# Designing a Minibinder Against a Formylmethanofuran Dehydrogenase Subunit E Domain Protein

The target is a formylmethanofuran dehydrogenase subunit E domain-containing protein from a candidate bacterial phylum. The sequence used may be one domain of it.

Target sequence: MSRLTKGVLYLTGLVVVGLLSFYGGRLSIKPHTVSELSPIFIYDKEDLLELSIEDIGKYHGDVCPCVAVAFRATQLAISKLWEEEIPRRKDFRIITRCPTQGTQDAFEFITRAKTGKNREGDFRIELPEGTSFENLSADNFAFIFIRKSTGDSLEVQVKEEIFPEGFFKLMNKVKSGKAAQKEKKEFENAKDELKHRYLNLPVDEVFVFNGE

The site combines a greasy patch with charged and polar surroundings. Target P99, L127, F133 and L136 lie in loops, and M171 adds a nonpolar side chain from a helix. Around them sit target K175 and S176 on the same helix, G177 and K178 just after it, E134 in a loop, and the strand residues R124, I125 and E126.

The binder is a 63-residue minibinder, and it meets this site with three helices and the loop between the first two.

Starting binder: MRRRRLDEDELRRRFADAGLTPDKIDEEAAEFREEVARYGDDGVLEFDDENDYAVFLIYQLFR

This is the structural model for those sequences.
Amino acid sequence: MSRLTKGVLYLTGLVVVGLLSFYGGRLSIKPHTVSELSPIFIYDKEDLLELSIEDIGKYHGDVCPCVAVAFRATQLAISKLWEEEIPRRKDFRIITRCPTQGTQDAFEFITRAKTGKNREGDFRIELPEGTSFENLSADNFAFIFIRKSTGDSLEVQVKEEIFPEGFFKLMNKVKSGKAAQKEKKEFENAKDELKHRYLNLPVDEVFVFNGE
Amino acid sequence: MRRRRLDEDELRRRFADAGLTPDKIDEEAAEFREEVARYGDDGVLEFDDENDYAVFLIYQLFR
């Protein structure tokens, strides 16, 4: 059962330019394919898990763009909030503006925050005001990660330019049933391009992020 | 925020207003009837607020 808490505060519109202070981010890897991405390492109790994006794809059904963006956003959050430490699975709290199944499945697979035992309050979808299925936009691709042990947080937002031109308009046409076969193919191609961008560009090119 | 209620008539109106084709609306209504039979009461699903209502509608369409 989902709860909406009116007391949850977001860091509205503030982009903390932490990029200038993170010289260590120099070590980012330029992946060539999905299988070349570094896994996420996470402790589940005493067990060190190695979670690949392919593992998430088996859970979700495929590695769609939403799985890809959630994976990359989580890698970024780990690097900023845990740095060299391997996070504990129960140390995550996630507030997401994105209602898609792929992002929810990816976050759940990685952190168990949505359905895990004793994880009440660790996962919430809080849509931007006025969001509905017909007006989804880049504004929905934003996630707040909280390291519960310290209270530190990172807000991660996909840059609007990452989406192919007309992506949301085409998506809406397909989902409403109005798309011709050619447009359905165009949407599949646009999703492939979006996924490629999510997985192969540096995190600084995909995301705007800030912390507190 | 007041609770938000959803029945098949409202679901059909919302999707028609959003421009879904009749065939797509029928498909979504069939899914909704399964959901409401399982989790609802008297043909109605209730949500704690507008946010949860919007999430449900988006999830239904973007399955």
């Amino acid at each position: 059962m989902s709860r909406l808490t009116k007391g949850v505060l977001y860091l509205t519109g503030l982009v903390v330019v932490g990029l200038l202070s993170f010289y260590g981010g120099r070590l980012s890897i330029k992946p060539h394919t999905v299988s070349e991405l570094s896994p996420i390492f996470i402790y589940d109790k005493e067990d060190l898990l190695e979670l690949s994006i392919e593992d998430i794809g088996k859970y979700h059904g495929d590695v769609c763009p939403c799985v890809a963006v959630a994976f990359r956003a989580t890698q970024l959050a780990i690097s900023k909030l845990w740095e060299e430490e391997i996070p504990r699975r129960k140390d995550f709290r996630i507030i997401t503006r994105c209602p898609t199944q792929g992002t929810q499945d990816a976050f759940e697979f990685i952190t168990r925050a949505k359905t895990g035992k004793n994880r009440e309050g660790d996962f919430r979808i809080e849509l931007p005001e006025g969001t509905s299925f017909e007006n989804l936009s880049a504004d929905n691709f934003a996630f707040i990660f909280i390291r519960k042990s310290t209270g530190d947080s990172l807000e991660v937002q996909v840059k609007e330019e990452i989406f192919p031109e007309g992506f949301f308009k085409l998506m809406n046409k397909v989902k409403s049933g109005k798309a011709a076969q050619k447009e359905k193919k165009e949407f599949e191609n646009a999703k492939d391009e979006l996924k490629h961008r999510y997985l192969n560009l540096p995190v600084d090119e995909v995301f705007v992020f800030n912390g507190e | 925020m007041r609770r938000r209620r959803l029945d098949e008539d409202e679901l059909r109106r919302r999707f028609a207003d959003a421009g879904l084709t009749p065939d797509k609306i029928d498909e979504e209504a069939a899914e909704f009837r399964e959901e409401v039979a399982r989790y609802g009461d008297d043909g109605v699903l209730e949500f704690d607020d507008e946010n949860d209502y919007a999430v449900f509608l988006i999830y239904q369409l973007f399955r």

In the starting model, binder R14 on helix 1 forms a salt bridge with target E134, while F15 and A18 lie against target F133. In the following loop, the backbones of binder G19 and T21 hydrogen-bond to target K178 and S176. On helix 3, the N51 side chain hydrogen-bonds to the backbone of target I125 and L127, and I58 and F62 cover the greasy patch.

Nothing here is measured: the complexes are model-generated, and the effects on binding are predictions from scoring their interfaces. The starting design is the first baseline.

## 1. T21V, K24V and F62M

This mutant changes T to V at position 21 in the loop after helix 1, K to V at position 24 on helix 2, and F to M at position 62 on helix 3. Predicted binding is improved, and all three mutations enter the baseline. V21 keeps its backbone pairing with target S176 and its contact with G177. K24 rests on target S176, whereas V24 makes only light contact with K175, S176 and G177. F62 touches target F133, L136, M171 and K175; M62 keeps just F133 and M171. Binder F15 and A18 also lose their contact with F133. The contacts thin out overall, so they do not explain the gain, and the three mutations cannot be separated.

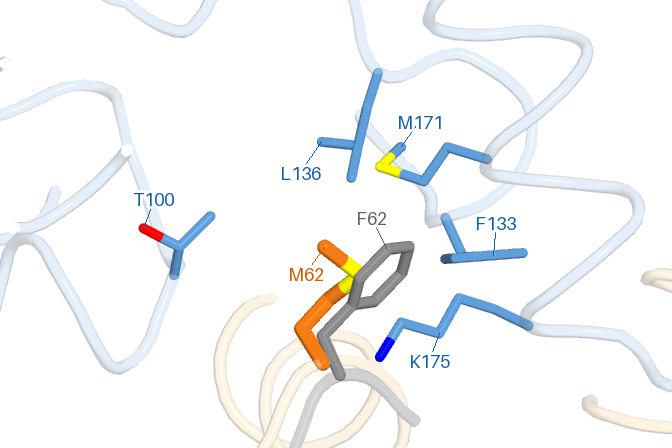
Close-up of F to M at position 62, with the old side chain gray, the new one orange and target residues T100, F133, L136, M171 and K175 blue. These views use one predicted model apiece and draw its polar contacts as dashes; the description keeps to bonds found in a majority of the models.

## 2. Q60L

Here the single mutation is Q to L at position 60, on helix 3. The mutant is predicted to bind more tightly than the baseline, so L60 is carried forward. Neither side chain has a steady contact with the target, and the only listed change is that binder I58 loses its touch on target T131. The interface offers no explanation for this improvement.

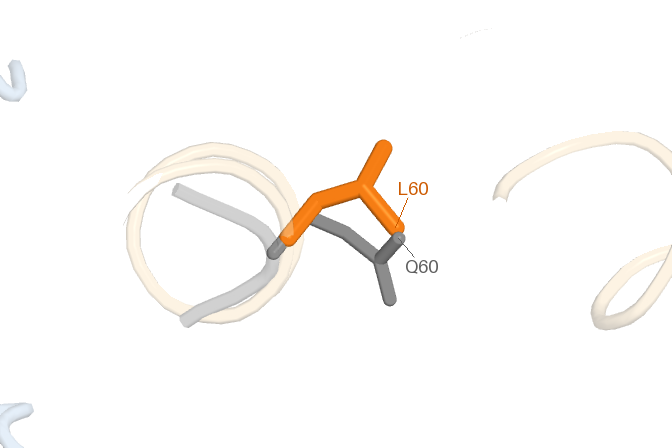
Close-up of Q to L at position 60, where no target residue is close enough to be drawn.

## 3. V55A

The mutation is V to A at position 55, on the face of helix 3 near the target's strand. Predicted binding is essentially unchanged, and the baseline stays as it is. V55 touches target I125 and L127; the smaller A55 keeps only I125. Meanwhile binder M62 gains contact with target T100 and a backbone-to-backbone hydrogen bond with Q101. These gains may offset the lost side-chain contact.

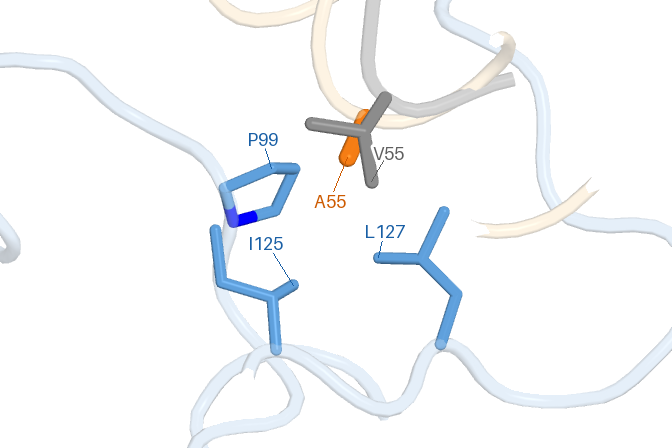
Close-up of V to A at position 55, with target residues P99, I125 and L127.

## 4. A18R, V21A and I58E

Three mutations arrive together: A to R at position 18 on helix 1, V to A at position 21 in the loop, and I to E at position 58 on helix 3. The mutant is predicted to destabilize the complex severely, and the baseline is kept. In the baseline, A18 touches target F133, V21 pairs with S176, and I58 sits among P99, S132, F133 and L136. The mutant's binding mode is too uncertain for its new contacts to be read. A charged E58 is a poor match for that largely nonpolar pocket, which probably contributes, but R18 and A21 may share the blame.

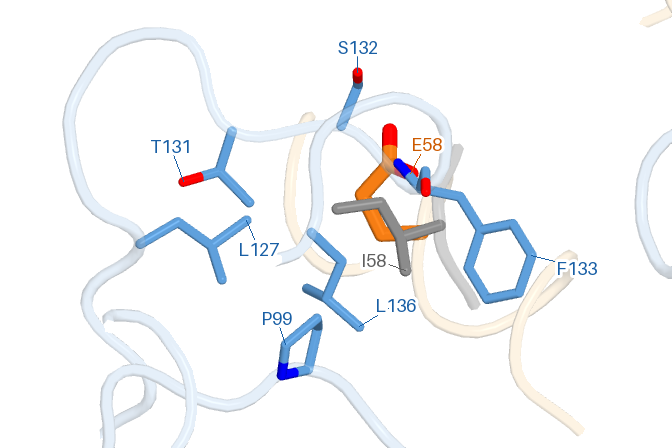
Close-up of I to E at position 58, with target residues P99, L127, T131, S132, F133 and L136.

## 5. F15L and V21F

This mutant carries F to L at position 15 on helix 1 and V to F at position 21 in the loop. Its predicted binding is weaker, so neither mutation is kept. L15 still reaches target F133, and F21 retains both the backbone pairing with S176 and the contact with G177, while adding K178. The contact list therefore shows no clear loss. One possibility is that L15, lacking an aromatic ring, makes a poorer partner for F133, but the pair does not isolate that effect.

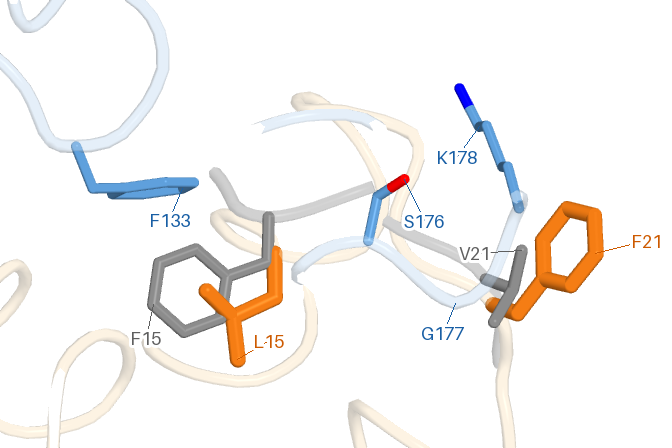
Close-up of V to F at position 21 and F to L at position 15, with target residues F133, S176, G177 and K178.

## 6. E10A

The mutation is E to A at position 10, on helix 1. Predicted binding is improved, and A10 joins the baseline. It removes a negative charge, yet neither E10 nor A10 has a steady contact with the target. As at position 60, the interface contacts do not account for the effect.

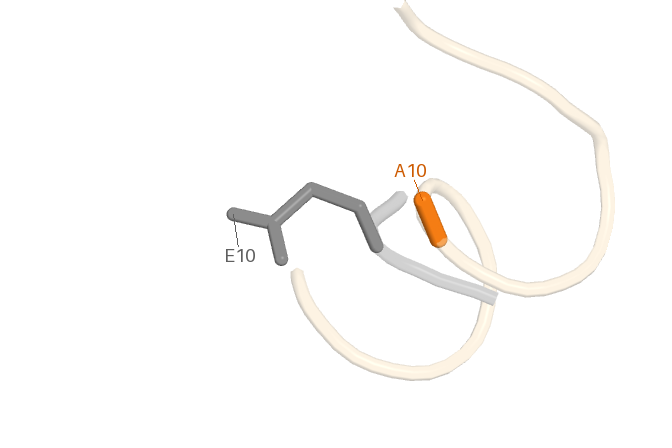
Close-up of E to A at position 10, where no target residue is close enough to be drawn.

## 7. V55A, on the new baseline

V to A at position 55 on helix 3 is tried again, now alongside A10. Again predicted binding is about the same, and V55 remains in the baseline. A55 gives up target I125 and L127 and touches P99 instead. Binder Y59 gains contact with target Q101, including a hydrogen bond from its backbone, and M62 reaches T100. Neighboring contacts may once more compensate for the smaller side chain.

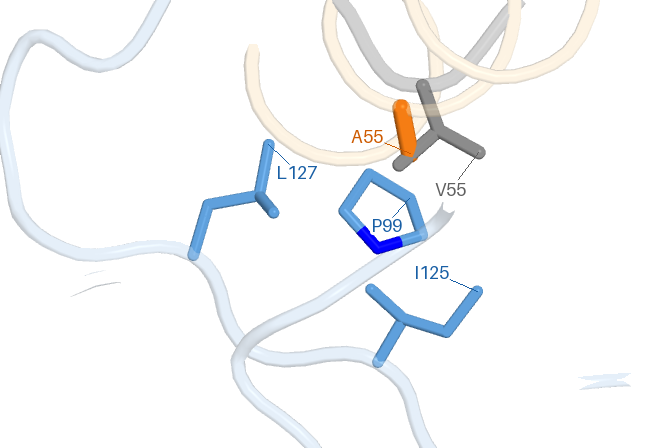
Close-up of V to A at position 55, with target residues P99, I125 and L127.

## 8. A54H and I58L

Both mutations lie on helix 3: A to H at position 54 and I to L at position 58. Together they are predicted to weaken binding, and the baseline does not change. A54 lies only lightly against target L127 and T131, while H54 contacts S132. L58 holds on to P99, F133 and L136 but exchanges S132 for L127. With so many contacts preserved, the list does not explain the drop, nor does it show which mutation matters more.

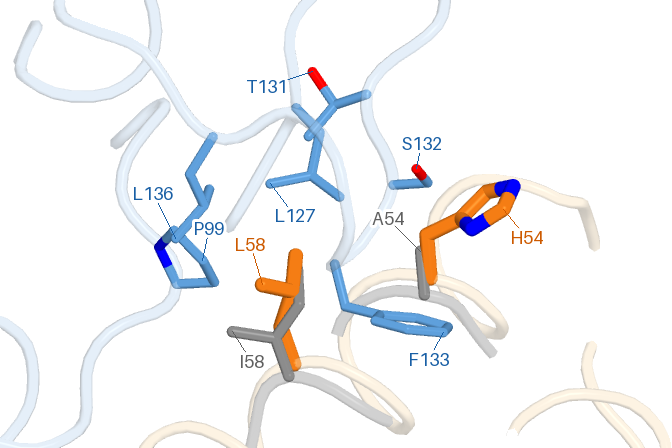
Close-up of I to L at position 58 and A to H at position 54, with target residues P99, L127, T131, S132, F133 and L136.

## 9. V24L and N51M

The mutations are V to L at position 24 on helix 2 and N to M at position 51, at the start of helix 3. This mutant is predicted to bind more weakly, and both changes are dropped. L24 makes a firmer contact with target S176. N51, however, hydrogen-bonds through its side chain to the backbone of target I125 and L127; M51 touches I125, E126 and L127 without those bonds. A nonpolar side chain cannot replace them, which may be part of the cost, though L24 is not ruled out.

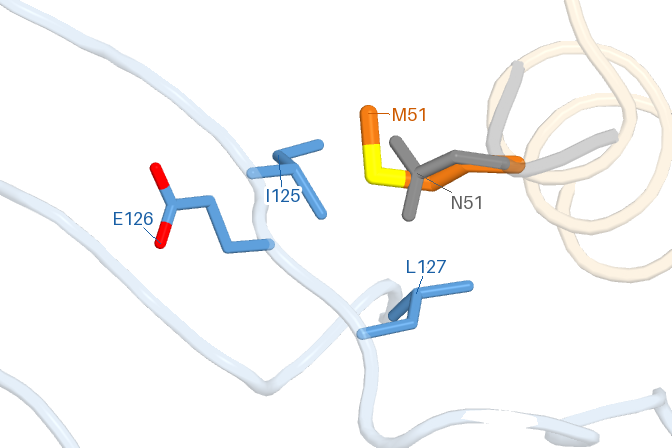
Close-up of N to M at position 51, with target residues I125, E126 and L127.

## 10. V21T and I58M

This mutant has V to T at position 21 in the loop and I to M at position 58 on helix 3. Predicted binding is reduced, and the baseline stands. T21 keeps the backbone pairing with target S176 and adds a side-chain hydrogen bond to the backbone of the same residue. M58 preserves every contact of I58 and adds T131. More contacts do not bring stronger predicted binding here; the greater flexibility of methionine may offset them, but the two mutations are not separated.

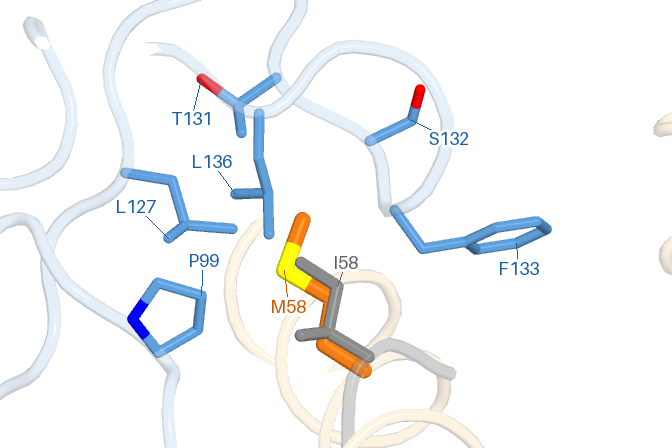
Close-up of I to M at position 58, with target residues P99, T131, S132, F133, L127 and L136.

## 11. R14L

The only mutation is R to L at position 14, on helix 1. It is predicted to destabilize the complex, so R14 stays. In the baseline, R14 touches target F133 and forms a salt bridge with E134. L14 retains the F133 contact but, having no charge, loses the salt bridge. Because this mutation stands alone, the drop belongs to position 14, and the lost charge pairing is its likeliest cause.

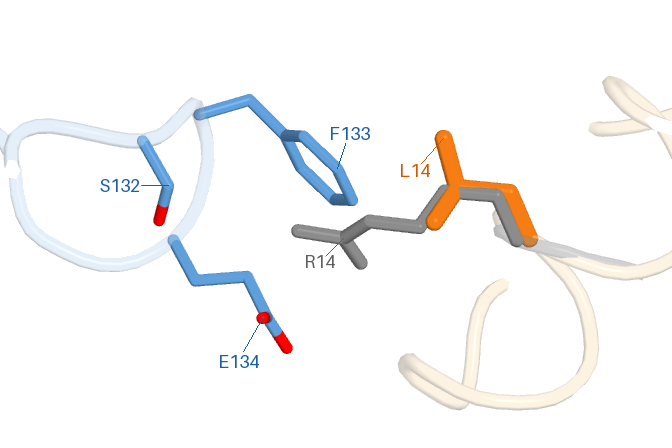
Close-up of R to L at position 14, with target residues S132, F133 and E134.

## 12. L20I, V21E and N51D

Three positions change: L to I at position 20 and V to E at position 21, both in the loop, and N to D at position 51 on helix 3. Predicted binding is roughly level with the baseline, which is retained. I20 adds target F133 to its existing S176 contact. E21 keeps the backbone pairing with S176 and also reaches the positively charged K178. D51 loses the hydrogen bonds to I125 and L127, touching only L127. The loop gains may balance that loss, so this mutant does not show that D51 is harmless by itself.

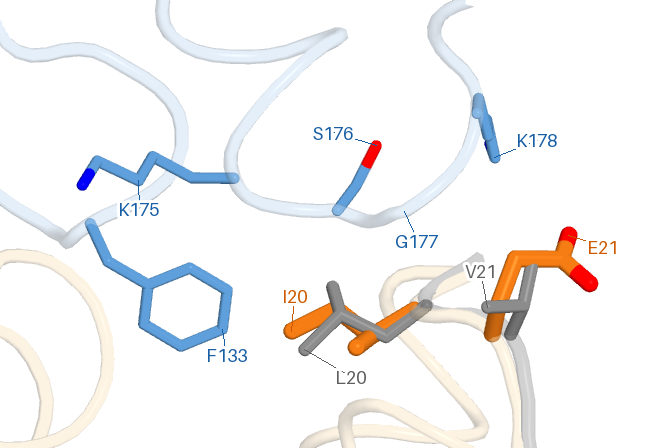
Close-up of V to E at position 21 and L to I at position 20, with target residues F133, K175, S176, G177 and K178.

## 13. E28K and V55A

E to K at position 28 on helix 2 is combined with V to A at position 55 on helix 3. Predicted binding is stronger, and both mutations enter the baseline. Position 28 has no steady target contact before or after. A55 retains target L127 but loses I125, while I58 gains L127. Binder D49 and D52 now form salt bridges with target R124, a pairing of opposite charges that may help. V55A alone twice made no clear difference, so K28, or the combination, seems the likelier source of the gain.

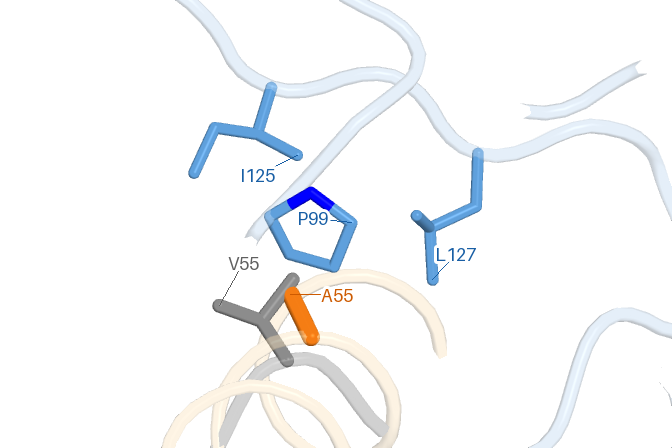
Close-up of V to A at position 55, with target residues P99, I125 and L127.

## 14. F15Q and N51E

The mutations are F to Q at position 15 on helix 1 and N to E at position 51 on helix 3. Predicted binding is far weaker, and neither is carried forward. Q15 only grazes target F133, where F15 sits firmly. E51 loses the hydrogen bonds to the backbone of I125 and L127 and lies against target E126, while the D49 and D52 salt bridges with R124 disappear. Placing E51 beside the like-charged E126 is probably unfavorable, but the loss cannot be divided between the two mutations.

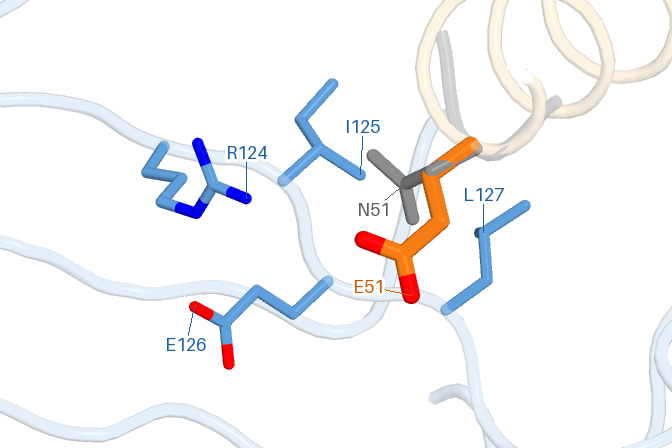
Close-up of N to E at position 51, with the old binder laid onto the new pose and target residues R124, I125, E126 and L127.

## 15. V21T

V to T at position 21, in the loop, is now tested alone. Predicted binding is unchanged within the doubt of the comparison, and V21 remains. T21 again keeps the backbone pairing with target S176 and adds a side-chain hydrogen bond to that residue's backbone; binder V24 also gains contact with S176. The backbone pairing, common to both versions, may matter more than the side chain. The result also makes I58M the likelier source of the earlier drop with V21T, although the baselines differ.

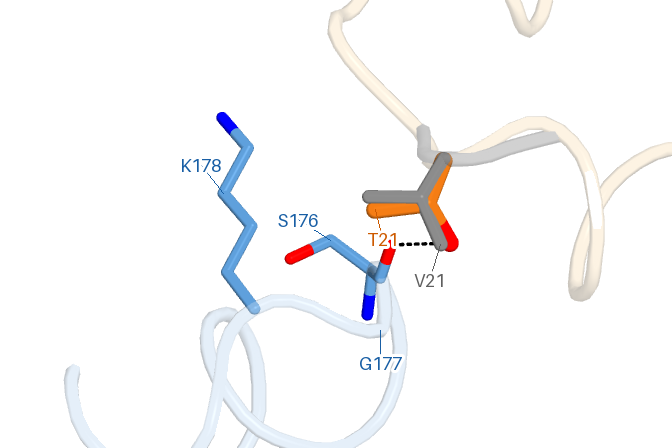
Close-up of V to T at position 21, with target residues S176, G177 and K178.

## The final design

The best design is the baseline from the E28K and V55A mutant. It carries E10A, T21V, K24V, E28K, V55A, Q60L and F62M, and is predicted to bind far more tightly than the starting design.

Final binder: MRRRRLDEDALRRRFADAGLVPDVIDEKAAEFREEVARYGDDGVLEFDDENDYAAFLIYLLMR

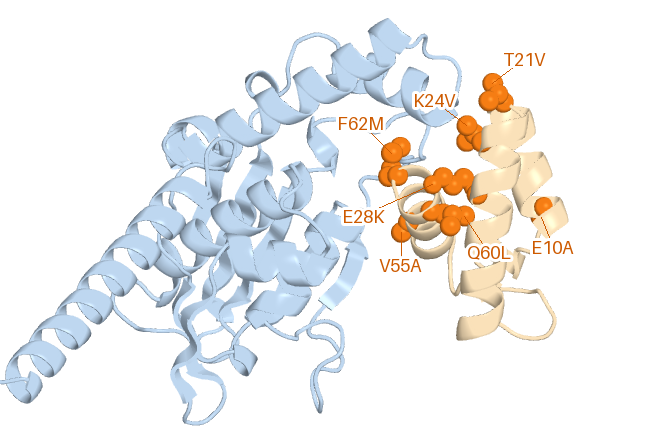
The whole final complex, with the target pale blue, the binder pale orange and the side chains that differ from the start shown as orange spheres.

## What this target wants from a binder

The predictions favor a positive charge at binder position 14, facing target E134; this is the clearest single-position lesson. They also favor an aromatic side chain at 15 against target F133, since both L and Q accompany losses, though always with a second mutation.

At position 58, the predictions favor isoleucine in the pocket around target P99, F133 and L136. E, L and M all appear in weaker mutants, never alone. At 51, asparagine is the safest choice because its side chain bonds to the target's backbone. M and E accompany losses, while D holds level only alongside two loop changes.

Position 21 is more forgiving: V and T perform alike when compared directly, and the backbone pairing with target S176 survives every change whose pose can be read. Position 55 accepts a small alanine. M62 is compatible with a strong design, but its own contribution is unknown. Acidic residues at 49 and 52 suit target R124, though neither is tested directly.

What the predictions advise against is a negative charge in the greasy pocket or beside target E126, and giving up the salt bridge to E134. Counting contacts is not enough, either: Q60L and E10A each improve predicted binding without touching the target, for reasons the interface does not reveal.